# Changes to a minibinder against a LexA repressor DNA-binding domain-containing protein

The target is a LexA repressor DNA-binding domain-containing protein from an Afipia species, or possibly one domain of that protein.

Target sequence: MNATARTVQFGLTPRQQECLDAIKAHIATHHCAPTRGELADALGLRSKGHVNLMLASLEARGWIKVQPNAARAIVVLSKTDDDLSPAVEAALQAHCERTGERRADIINDAVMLFLDGVAYDGDDL

Starting binder sequence: SGEDQREMRRLSAEIQPLLARAQELLRKLKRMGLDEEKYQLYRRFIYNFEEMGSAAETVEEFEIPFDGSAFLVMKMEQAVRRLAAQ

Folding the sequences together gives this model.
Amino acid sequence: MNATARTVQFGLTPRQQECLDAIKAHIATHHCAPTRGELADALGLRSKGHVNLMLASLEARGWIKVQPNAARAIVVLSKTDDDLSPAVEAALQAHCERTGERRADIINDAVMLFLDGVAYDGDDL
Amino acid sequence: SGEDQREMRRLSAEIQPLLARAQELLRKLKRMGLDEEKYQLYRRFIYNFEEMGSAAETVEEFEIPFDGSAFLVMKMEQAVRRLAAQ
């Protein structure tokens, strides 16, 4: 489990999102990663070179890991914060902009507060 | 915008007893020997929920710091009970 790859994910353009969705759909259906040719076909692209640029962008933004020179070596990384509701996401972003707090620090603090007392069985019993 | 702003001021006032209770609990926990890391964690939440509540411009934005403050008070009351049982 690669803990470094799970700490930061950045937003995607609509086209990059489409590429990520195609990778996920292929894995869900065929139980293996798509080849670059299969991705090119799915995205309507004429060349594997363009696919490679998209994969590099997805990897740089923390959404996938790609082993070089391997046909089916794309791994989709777990999103650390993709399930926040729109209201919570908006409030968090606005708070961070006003205070200079980092998003990741606030999320970590919130998890720490939730877990506070859980390991000690904080019930009165 | 006047009616919405008046409603927002009323909702902001409802968070004040929660935050005041949290500050009271923080002082009590410090006297009871609360770990410094947890003291700072609770202190940051009090400050952050005060800021979020004062900056809220919609009912939806207010609900987050309000519910968060209630959750924080619950956790701090549990911490008081935990330390008192030692």

All structures and outcomes described here are computed predictions, plausible but not confirmed by measurement.

Round 1. Q23R, in the binder's first helix, ranks about level with the starting design. That design has no reliably predicted position on the target, and the longer, positively charged arginine finds no consistent partner there. The starting design remains the baseline, the best design so far.

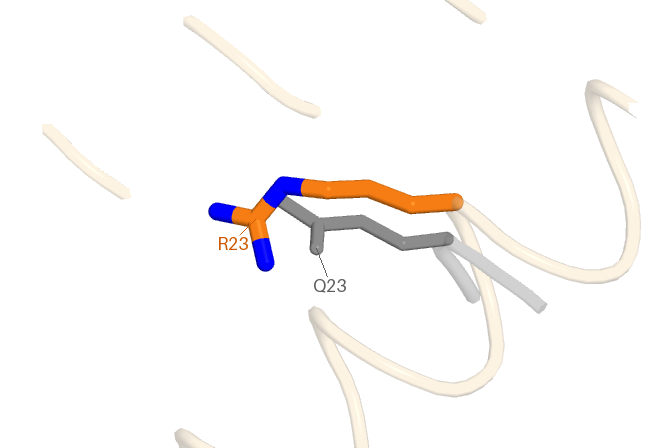
Binder change Q23R, with the old side chain in gray and the new one in orange; target residues, blue in close-ups, are too distant to appear here. The close-ups each come from a single predicted structure, whose polar contacts are dashed; the text goes by what most predictions agree on, which may be fewer bonds.

Round 2. D67N, in the third helix, is predicted to be tolerated, without benefit. It removes a negative charge while keeping the side chain's size, but the asparagine makes no lasting contact with the target. The change is not kept.

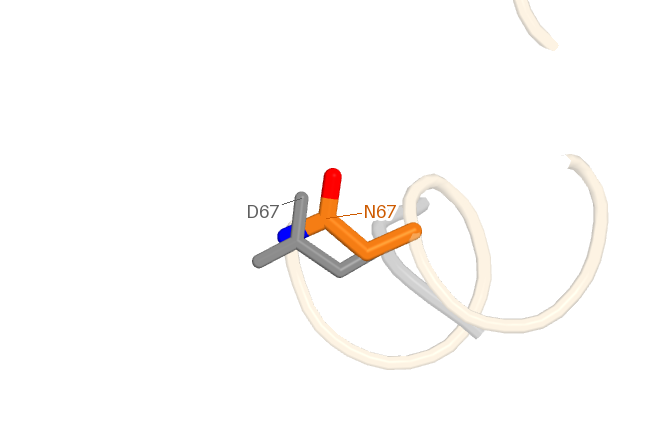
Binder change D67N, with no target residue near enough to draw.

Round 3. With F66H, also in the third helix, the binder is predicted to bind more tightly. A hydrophobic ring gives way to a smaller, more polar one, but the histidine does not consistently touch the target, so direct contacts do not explain the gain. F66H enters the baseline.

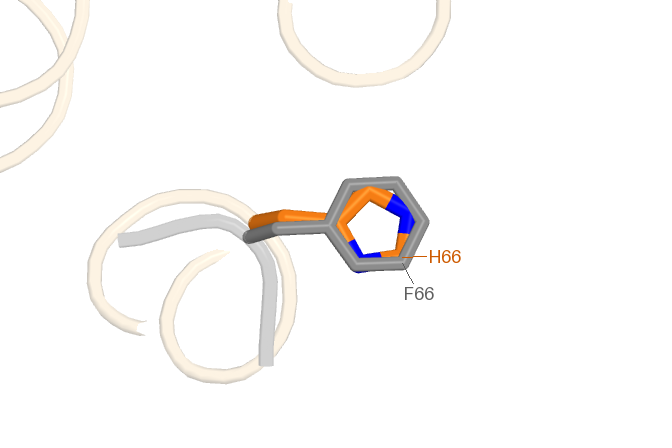
Binder change F66H, with no target residue within drawing range.

Round 4. Q78P, further along the third helix, ranks lower and is dropped. The glutamine has no regular target partner, yet with proline the complex can no longer be modelled reliably. Proline lacks a backbone amide hydrogen and probably disturbs the helix.

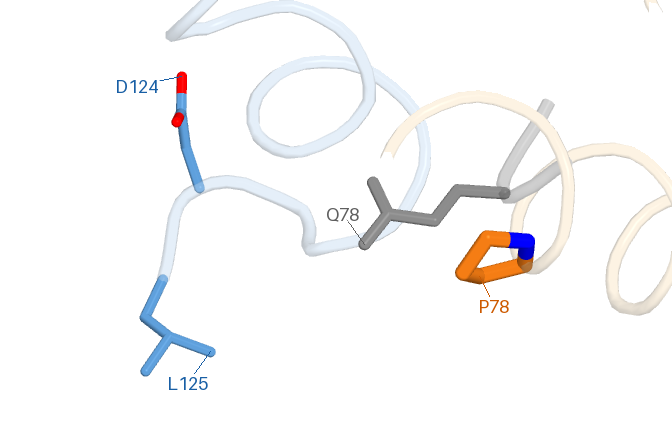
Binder change Q78P, shown with target D124 and L125.

Round 5. L41Y, in the second helix, is predicted to be severely damaging. The leucine rests against target D109 and M112, whereas the tyrosine variant has no well-defined placement. A larger, hydroxyl-bearing ring may not fit this space, and L41 stays.

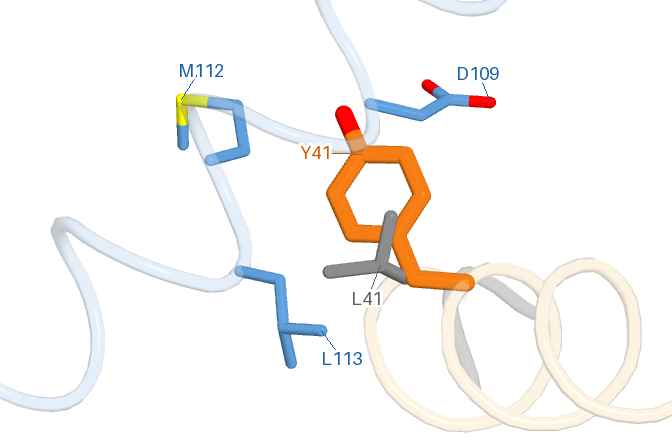
Binder change L41Y beside target D109, M112 and L113.

Round 6. E37Y, in the second helix, leaves the ranking essentially unchanged. The glutamate only grazes target M112, while the tyrosine lies against it. Elsewhere, binder N48 loses its hydrogen bond to target E101, and binder R82 loses contact with target G117. These losses may offset the new packing, and the baseline stands.

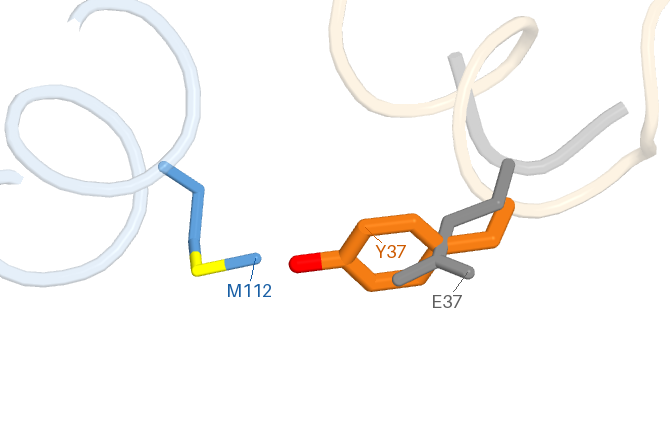
Binder change E37Y next to target M112.

Round 7. Y42E and R44K, both in the second helix, give a design predicted to bind far more weakly. In the baseline, Y42 leans on target L113 and hydrogen-bonds to target D116, while R44 forms a salt bridge with target D109. The variant has no dependable binding position. Glutamate may be repelled by D116, and lysine may reach D109 less well, but the effects cannot be separated. Neither change is kept.

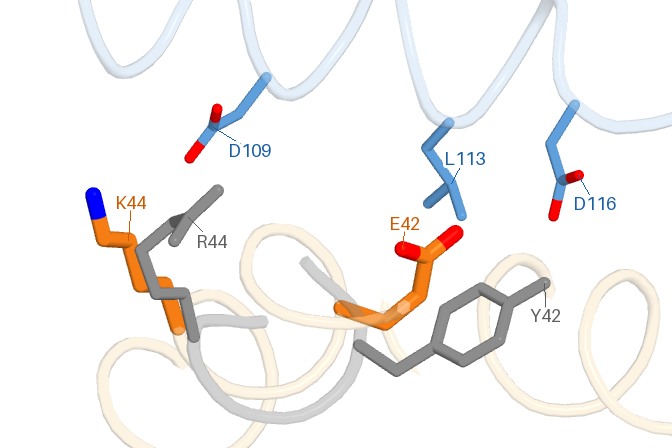
Binder changes Y42E and R44K, overlaid on the earlier design's pose, with target D109, L113 and D116.

Round 8. Together, E37Q in the second helix and P65V in the third are predicted to be advantageous. The faint contact of E37 with target M112 disappears, and neither new side chain steadily engages the target, but binder I64 now meets target A87. Replacing proline may regularize the helix around I64, although neither change is tested alone. Both are carried forward.

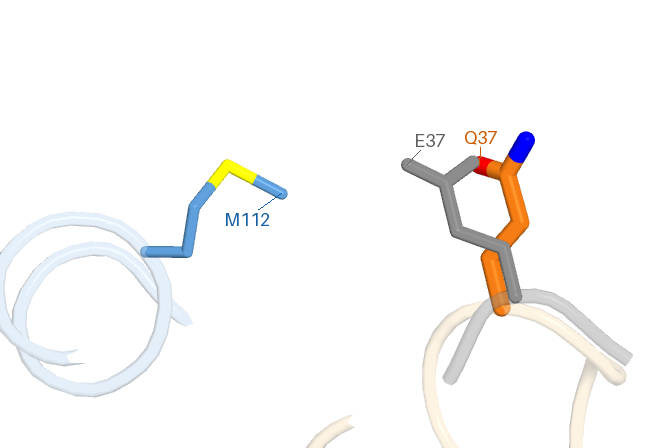
Binder change E37Q, shown with target M112.

Round 9. K38N in the second helix, combined with Q86R at the binder's C-terminus, ranks lower. K38 forms a salt bridge with target D116, which the shorter, neutral asparagine only brushes. Position 86 has no consistent target contact in either form, and binder E51 loses its hydrogen bond to target H95. The lost polar contacts are a plausible cause, though Q86R may contribute. The pair is discarded.

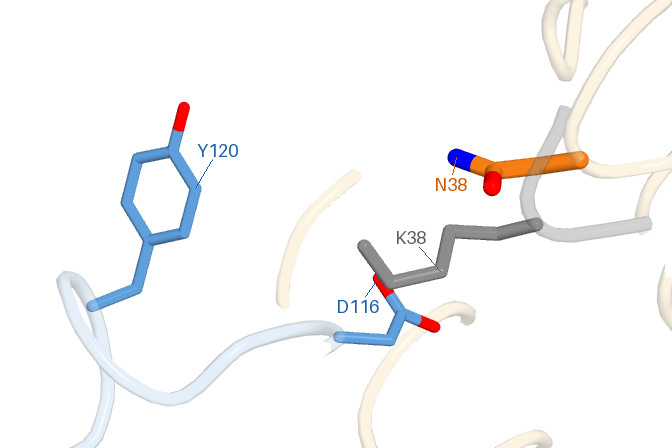
Binder change K38N near target D116 and Y120.

Round 10. K38Y in the second helix and K75Y in the third yield a binder predicted to bind much more weakly. In the baseline, K38 pairs with target D116, and K75 lies along target L113, F114 and D116, hydrogen-bonding to the backbone of the last two. With the tyrosines, the binder's placement becomes uncertain. Rigid, neutral rings probably substitute poorly for flexible, charged lysines, but each change's share is unknown. Both lysines stay.

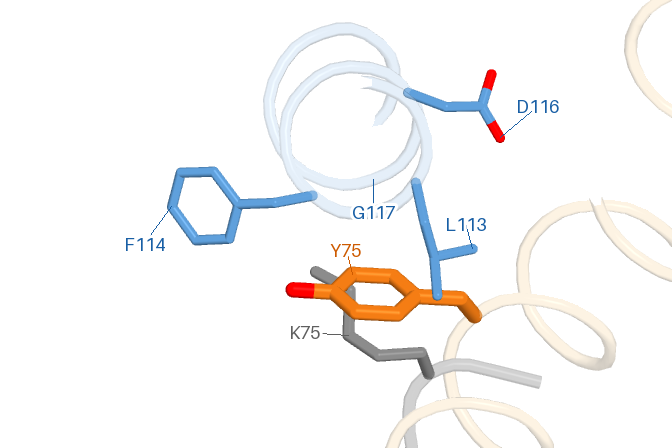
Binder change K75Y with target L113, F114, D116 and G117.

Round 11. A55R, in the second helix, is predicted to be damaging and is not adopted. The small alanine sits against target R98, while the arginine variant has no clear docking position. Crowding and repulsion between positive charges are both plausible reasons.

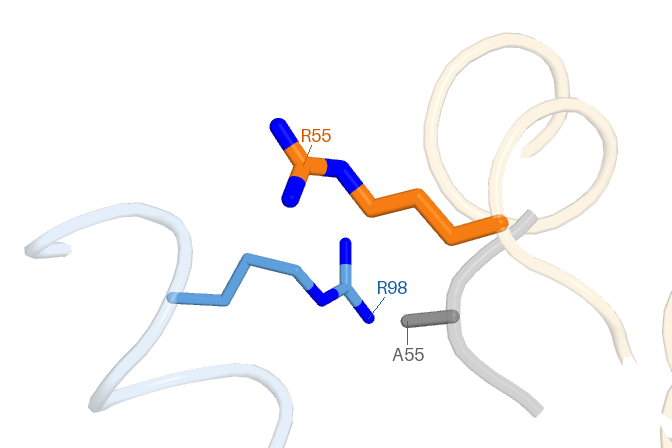
Binder change A55R beside target R98.

Round 12. With E51D in the second helix, the binder is predicted to bind more weakly. Aspartate preserves the hydrogen bond and packing with target H95 and the salt bridge with target R98, but loses contact with target T99. This suggests that glutamate's extra length matters even when the charge is unchanged. E51 is retained.

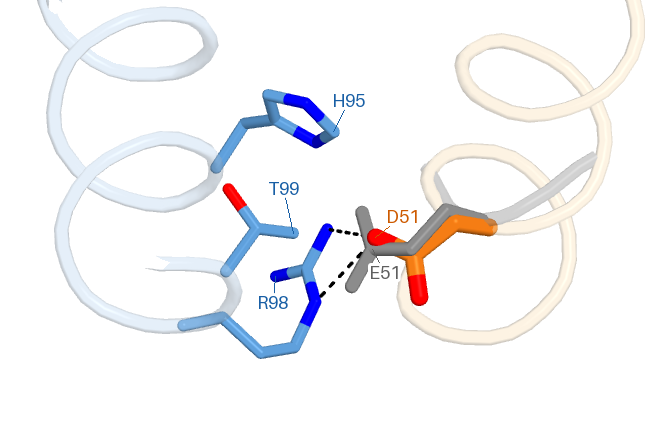
Binder change E51D among target H95, R98 and T99.

Round 13. M52L, at the next position, ranks lower and is set aside. Both side chains touch target H95. With leucine, however, binder E51 loses its hydrogen bond and packing with H95, and binder N48 loses its hydrogen bond to target E101. The branched leucine may displace neighbours that the flexible methionine accommodates.

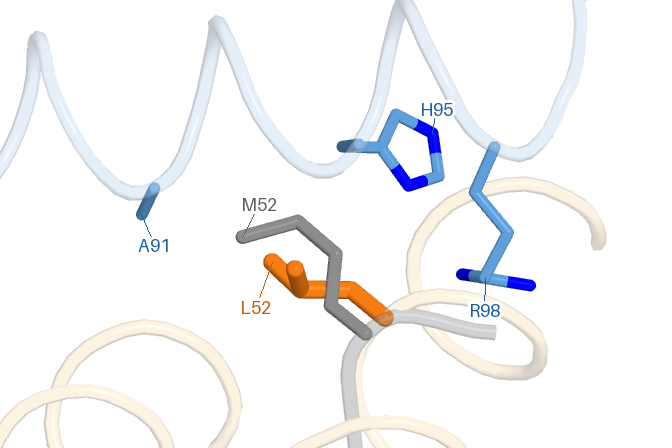
Binder change M52L with target A91, H95 and R98.

Round 14. I64Q and L72Y, both in the third helix, together rank far lower. I64 nestles against target A87 and V88, and L72 against target L113, whereas the variant cannot be placed reliably. Both changes bring polar groups to hydrophobic surfaces, and either or both could be responsible. The baseline is unchanged.

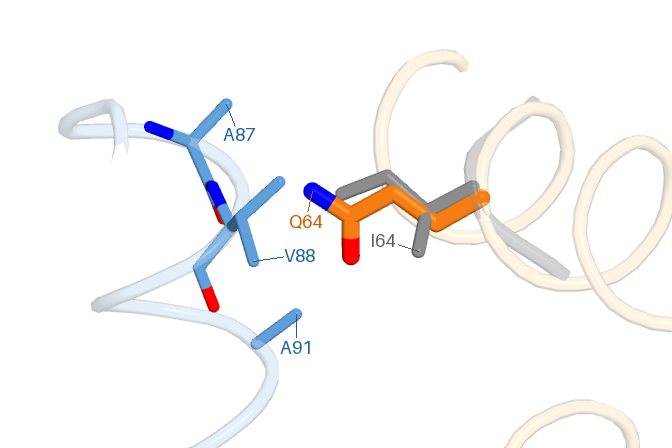
Binder change I64Q, overlaid on the earlier design's pose, with target A87, V88 and A91.

Round 15. With N48R in the second helix, the binder is predicted to bind much more tightly. The asparagine touches target H95 and hydrogen-bonds to it and to target E101. Arginine instead extends across target H95, E101, I106 and D109, forming salt bridges with both acids, and binder L41 gains contact with target L113. A long, positive side chain appears well suited to spanning these carboxylates. N48R joins the baseline.

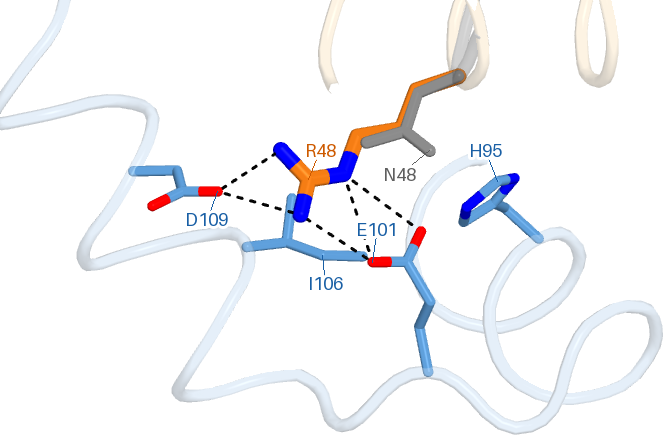
Binder change N48R with target H95, E101, I106 and D109.

Round 16. E51F, in the second helix, is predicted to be strongly damaging and is rejected. The ring touches target R98 and T99, but the salt bridge to R98 and the hydrogen bond and packing with target H95 are gone. Hydrophobic bulk apparently cannot replace these polar interactions.

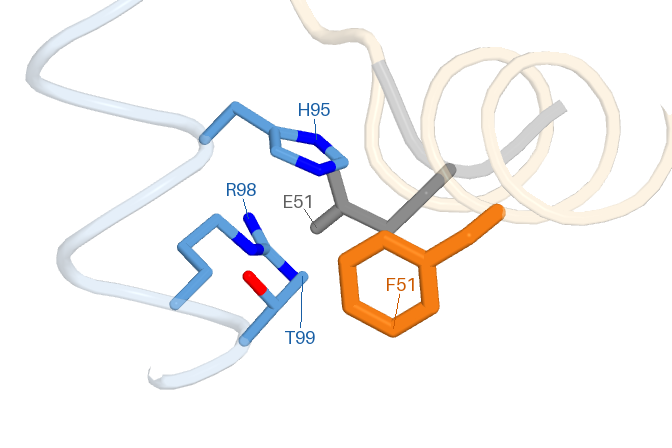
Binder change E51F among target H95, R98 and T99.

Round 17. E60M, in the third helix, is predicted to be tolerated, with no clear gain. Glutamate and methionine both lie against target A87, suggesting that this contact does not depend on charge. The baseline keeps E60.

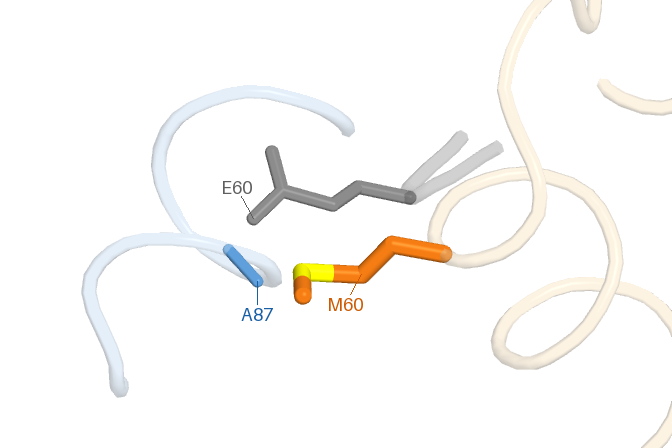
Binder change E60M next to target A87.

The best design is that of round 15, carrying E37Q, N48R, P65V and F66H. It ranks far higher than the starting design, and its interface is predicted with confidence.

Final binder sequence: SGEDQREMRRLSAEIQPLLARAQELLRKLKRMGLDEQKYQLYRRFIYRFEEMGSAAETVEEFEIVHDGSAFLVMKMEQAVRRLAAQ

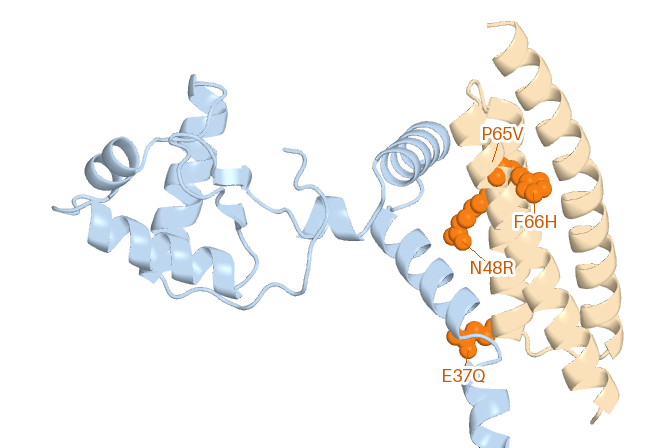
The whole final complex, with the target in pale blue, the binder in pale orange and side chains that differ from the start as orange spheres.

The predictions favor a binder whose second and third helices complement the target's charges. The largest single gain comes from arginine at binder position 48, spanning target E101 and D109. Binder R44 also pairs with D109, binder K38 and R82 pair with target D116, and binder K75 hydrogen-bonds to the nearby target backbone. Facing target H95, R98 and T99, binder position 51 favors glutamate over both a shorter acid and an aromatic ring, with flexible methionine at 52 and small alanine at 55.

The modelled interface also relies on closely fitted hydrophobic side chains. Binder L41, Y42, F45, F71 and L72 gather around target L113, with Y42 also hydrogen-bonding to target D116, and binder I64 covers target A87 and V88. Binder positions 37 and 60 appear more permissive, while V65 and H66 are retained without steady target contacts. The predictions disfavor tyrosine at binder position 41, leucine at 52, arginine at 55 and proline at 78. They also caution against the replacements tried at 38, 42, 44, 64, 72, 75 and 86, although that evidence comes only from paired changes.